Mutating a minibinder against a GFA family protein

The target was a GFA family protein from Alphaproteobacteria, with this sequence: MPTGHCLCGAVTFTVSGESLNVSLCHCPSCKRAAGAPMVAWAMFERGAVDFTGAPLAAYASSEGVRRGFCGRCGTAVSYEADFMAGLIDLTVASFDDPAALPPTMHIFTRHREPWMTGTDTLEAFEELPPQ

The starting design was a minibinder of 94 residues: GPLPEEDRAEAKDLLRELWIAFFHYLDDMTREQHDKFVELIRMVHRVMKGDDIDVDDVIRAVEEMEREFPDNEELQKLFRKAKRVLRKIKRHRQ

Every structure and binding outcome described here came from computational prediction, and none was measured.

The first step made the mutation F23→I in the binder's first helix, where the phenylalanine had rested against target I107. Predicted binding was weaker, and the starting design was kept. The variant could not be placed reliably on the target, perhaps because the shorter, branched isoleucine could not cover the nonpolar surface that the ring had reached.

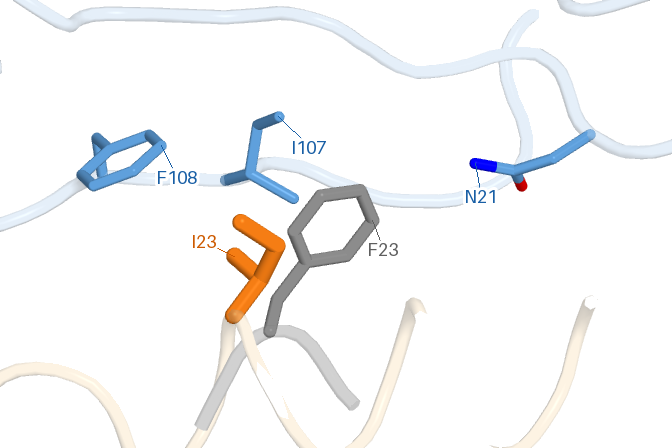
Binder F23→I beside target N21, I107 and F108, with the old side chain in gray, the new one in orange and target residues in blue. The close-ups each come from a single predicted structure, whose polar contacts are dashed; the description keeps to bonds found in a majority of the models.

Binder L15, also in the first helix, only grazed target L20. The mutation L15→K was predicted to strengthen binding, and the variant became the best design so far. The lysine lay against target L20 and hydrogen-bonded to its backbone. Its long hydrocarbon stem and polar tip probably suited a site that offered both a greasy side chain and an accessible backbone.

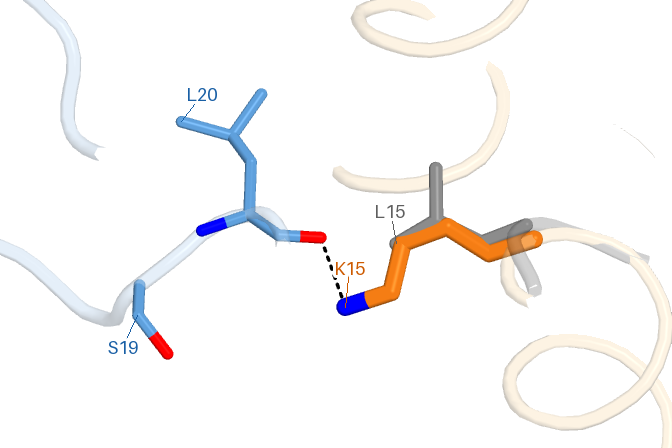
Binder L15→K with target S19 and L20.

The next step, F22→D, replaced a first-helix ring that packed against target F83. This variant was predicted to bind much more weakly and was set aside. No dependable pose emerged. Aspartate is short and charged, so it likely removed the aromatic packing and left a group that prefers water facing a hydrophobic loop residue.

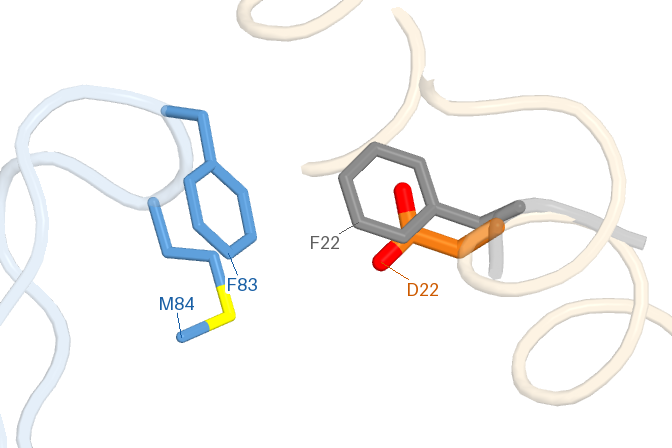
Binder F22→D, laid onto the earlier design's pose, with target F83 and M84.

In the second helix, R31→V changed an arginine that lightly brushed target D82. The mutation was predicted to be deleterious, so R31 stayed. Valine made no lasting contact with the target. Even a loosely placed positive charge may have helped near the acidic aspartate, and valine is also less comfortable in a helix.

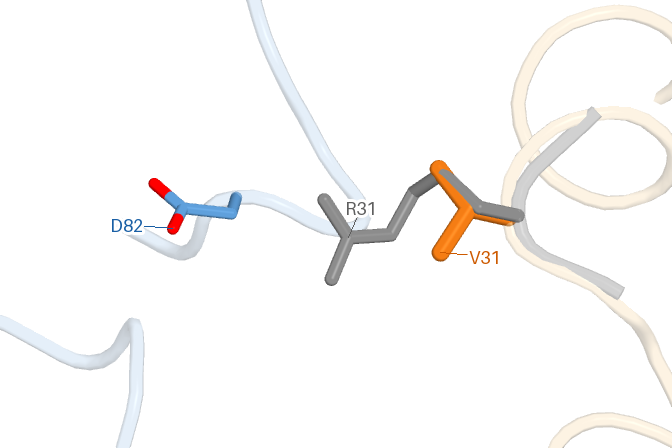
Binder R31→V with target D82.

Further along that helix, binder R42 formed a salt bridge with target E45, hydrogen-bonded to the backbone of target A85 and G86, and leaned on target L87. With R42→Y, predicted binding was far weaker, and the arginine was retained. The variant had no well-defined position on the target. A large, rigid, neutral tyrosine presumably could not reproduce the arginine's polar contacts.

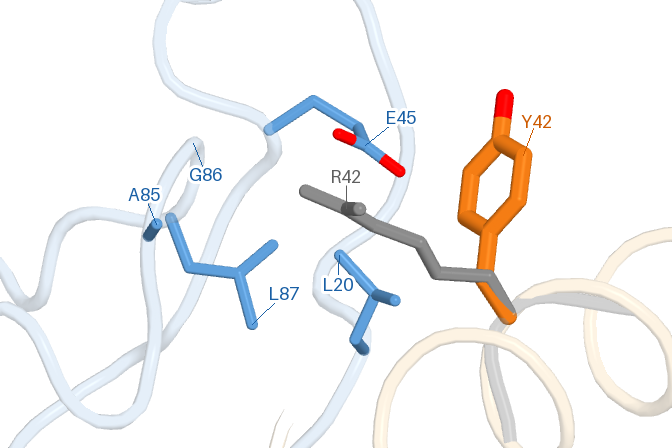
Binder R42→Y, laid onto the earlier design's pose, with target L20, E45, A85, G86 and L87.

The mutation D13→E lengthened a first-helix residue that had no consistent contact with the target. It was predicted to be beneficial and joined K15 in the best design so far. Glutamate made no consistent contact either, so the interface did not explain the gain. Its greater preference for helices was one possible cause.

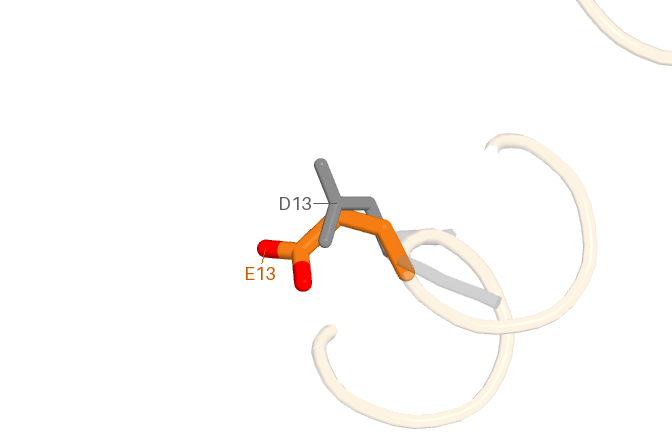
Binder D13→E, with no target residue near enough to be drawn.

One step combined K15→H, W19→I, R42→Y and K49→H. Binder K15 and W19 both hydrogen-bonded to the backbone of target L20, and W19, in the first helix, also lay against target N21, M43 and M105. In the second helix, R42 paired with target E45, while K49 skimmed target G17 and E18. Together the mutations were predicted to weaken binding greatly, and none was kept. The binder adopted a different pose, with H15 and Y42 hydrogen-bonding to the backbone of target F83, I19 against target M43, M84 and L87, and H49 lacking a steady partner. Losing the bonds to target L20 and E45 may have released the original arrangement, though no single mutation could be blamed.

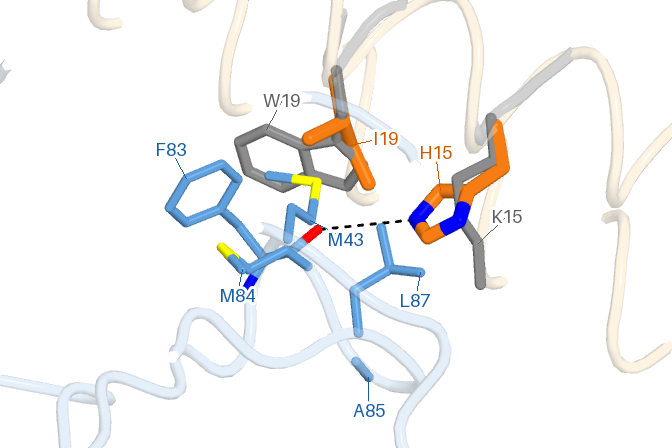
Binder W19→I and K15→H, with the old binder laid onto the new pose, near target M43, F83, M84, A85 and L87.

Another combination comprised K15→G, I20→A, H34→F and R42→K. Beforehand, binder K15 touched target L20, binder I20 touched target M105, binder H34 in the second helix touched target F83, and binder R42 engaged target E45, G86 and L87. The variant was predicted to bind more weakly and was dropped. Binder A20 and F34 kept the same partners, but G15 lost its contact, and K42 met target M84 and the backbone of target A85. The pose shifted, adding salt bridges from binder K12 and D27 to target E18 and R110, respectively. These apparently did not make up for the losses, which included the hydrogen bonds from binder R16 and W19 to the target backbone and the packing of binder F22 against target F83.

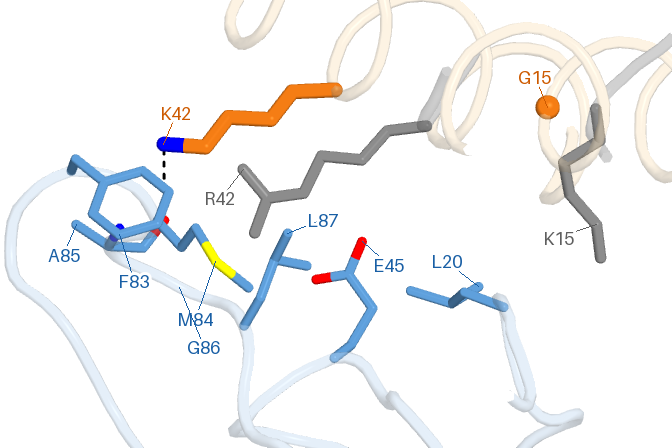
Binder R42→K and K15→G with nearby target residues, including L20, E45, M84, A85 and L87.

The mutations W19→F, L26→M, I41→L and K49→R were then made together. Binder W19 had held the backbone of target L20 and the side chains nearby, binder L26 had rested on target F83, binder I41 had no regular partner, and binder K49 had barely reached target G17 and E18. Predicted binding became much weaker, leaving the best design so far unchanged. With no trustworthy pose, the cause was unclear, although the missing tryptophan was a plausible contributor.

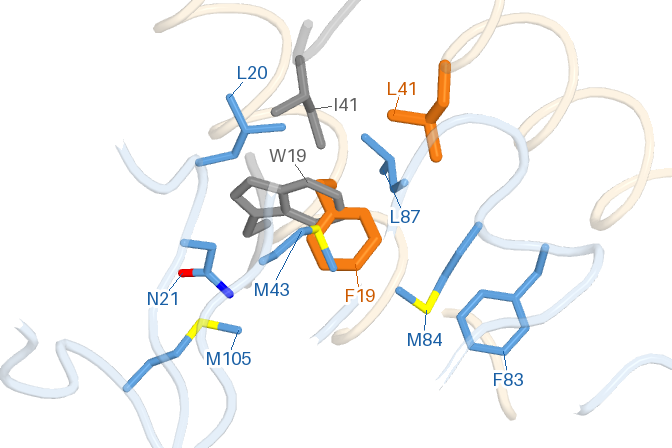
Binder W19→F and I41→L with target L20, N21, M43, F83, M84, L87 and M105.

Binder H34, which sat against target F83, was changed alone in H34→Y. The mutation was predicted to be strongly deleterious and was discarded. The modelled complex had no reliable arrangement. Although pairing aromatic rings is often favorable, tyrosine may have been too bulky for the space beside this target loop.

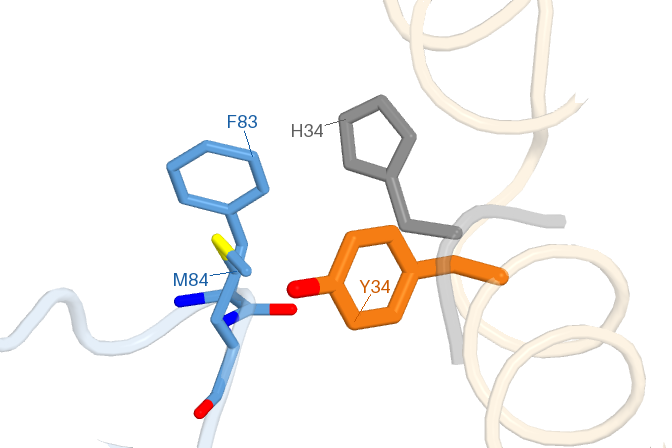
Binder H34→Y with target F83 and M84.

The mutation R42→G removed the side chain that bridged to target E45, bonded to the backbone of target G86 and covered target L87. It was predicted to weaken binding sharply, so arginine remained. No convincing pose was found. Glycine could supply none of those side-chain contacts, and its flexibility may also have loosened the second helix.

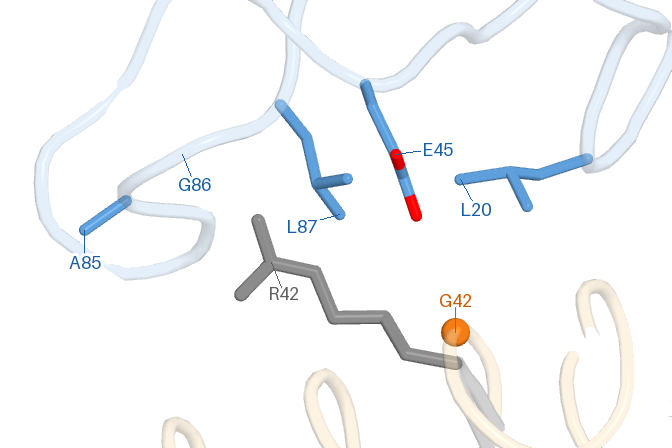
Binder R42→G with target L20, E45, A85, G86 and L87.

A further step made W19→F by itself, replacing the tryptophan that hydrogen-bonded to the backbone of target L20 and packed against target N21, M43 and M105. Predicted binding was weaker, and W19 was kept. Phenylalanine still touched all of these residues but made no hydrogen bond. Elsewhere, binder R16 traded its bond to the backbone of target T104 for contact with target M105, and binder H45 left target E18. The site seemed to favor tryptophan's larger ring and its NH donor.

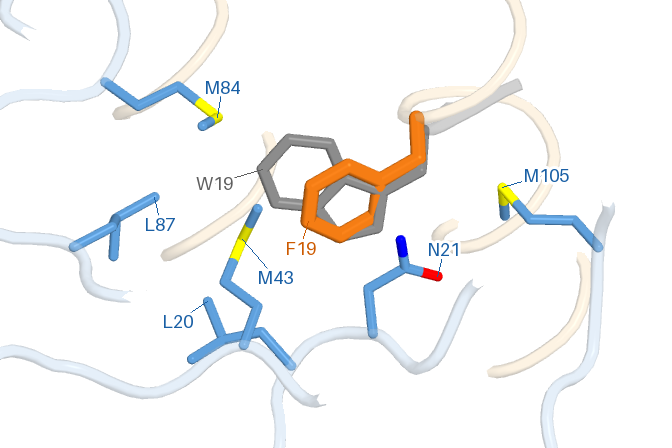
Binder W19→F with target L20, N21, M43, M84, L87 and M105.

With H34→Q, the binder histidine lying against target F83 became a flexible amide. This variant was predicted to bind much more tightly and became the best design so far. Glutamine only just touched target F83, so added contact did not account for the gain. Taken with the tyrosine result, this suggested that a ring at binder position 34 crowded the target loop.

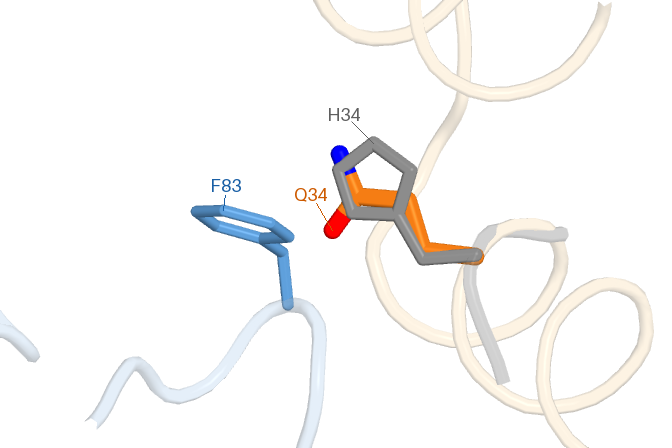
Binder H34→Q with target F83.

The following step joined L26→M, D35→I, R42→H and V62→A. Binder L26 had packed against target F83, binder D35 had grazed target D82, and binder R42 had contacted target E45 and L87, while V62 in the binder's third helix had no stable target contact. Predicted binding was stronger, and all four mutations were carried forward. Binder M26 only brushed target F83 and F108, and A62 still had no partner, but I35 now rested on target F83. Binder H42 hydrogen-bonded to target E45 and fitted against target L20 and L87. Binder V38 gained packing with target F83 and M84, and binder K49 formed a salt bridge with target E45, although binder W19 and R31 lost contact with target L87 and D82, respectively. Better nonpolar coverage of the loop, with target E45 still engaged, may have helped, but the credit could not be assigned to any one mutation.

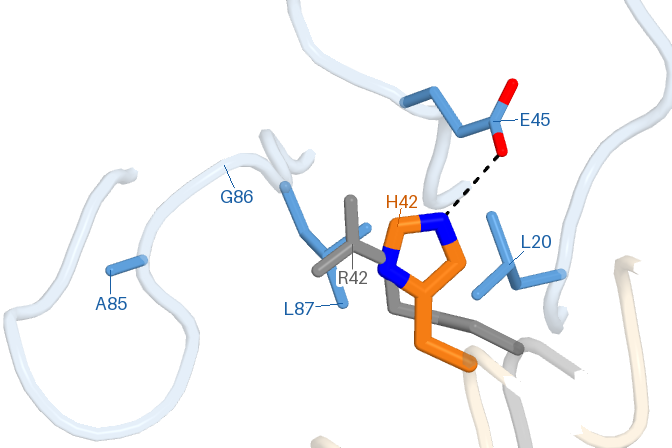
Binder R42→H with target L20, E45, A85, G86 and L87.

The mutation H45→V altered a second-helix histidine that lay across target E18 and L20. It was predicted to weaken binding substantially and was not adopted. Valine touched only target L20, and binder W19 lost its packing against that residue, while binder R31 picked up contact with target F83. The small, branched side chain probably could not span the surface that histidine had covered.

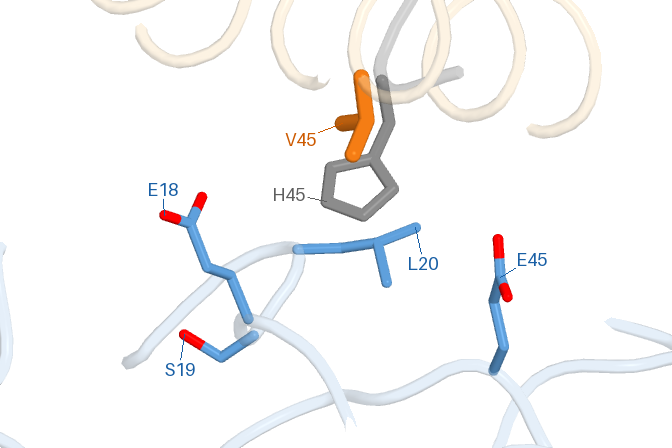
Binder H45→V with target E18, S19, L20 and E45.

Binder K15, by then simply resting against target L20, was replaced in K15→W. The variant was predicted to bind far more weakly, and lysine stayed. It could not be positioned with any certainty. Since this site had accommodated leucine and favored lysine, the broad, rigid tryptophan was likely too large.

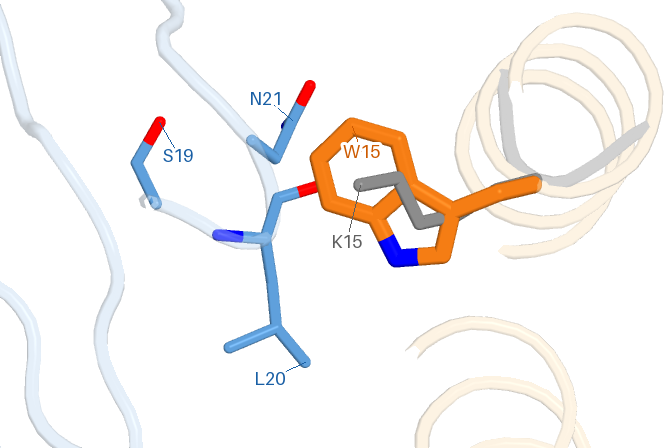
Binder K15→W, laid onto the earlier design's pose, with target S19, L20 and N21.

The best design overall carried D13→E, L15→K, L26→M, H34→Q, D35→I, R42→H and V62→A. Its interface was modelled with confidence, and its predicted binding was far stronger than that of the starting design.

Its sequence was: GPLPEEDRAEAKELKRELWIAFFHYMDDMTREQQIKFVELIHMVHRVMKGDDIDVDDVIRAAEEMEREFPDNEELQKLFRKAKRVLRKIKRHRQ

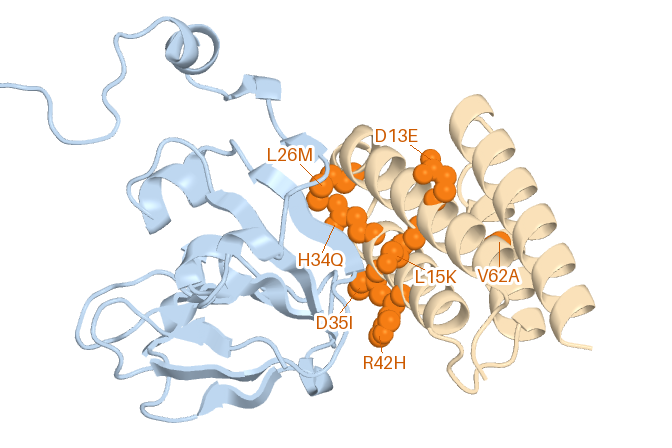
The whole final complex, with the target in pale blue, the binder in pale orange and the side chains that differ from the start as orange spheres.

Against this target, the predictions favored an interface carried by two binder helices. On the first, they favored tryptophan at position 19, bonding to the backbone of target L20 and covering target N21 and M43, along with phenylalanines at 22, against target F83, and at 23, against target M105 and I107. A slender lysine suited position 15, beside target L20. Binder R8, R16 and I20 added contacts with target E18, T104 and M105, respectively, but were never varied alone.

On the second helix, the predictions favored glutamine at position 34 and histidine at 45. The best combination also placed nonpolar side chains at 35 and 38 against the target loop bearing F83 and M84, and a lysine at 49 opposite target E45. Position 42 fared best with arginine or, in that combination, histidine, each able to engage target E45 while touching target L87. The predictions disfavored bulky rings at binder positions 15 and 34, tyrosine or glycine at 42, valine at 31 or 45, and the smaller or charged replacements tried for the aromatics at 19, 22 and 23.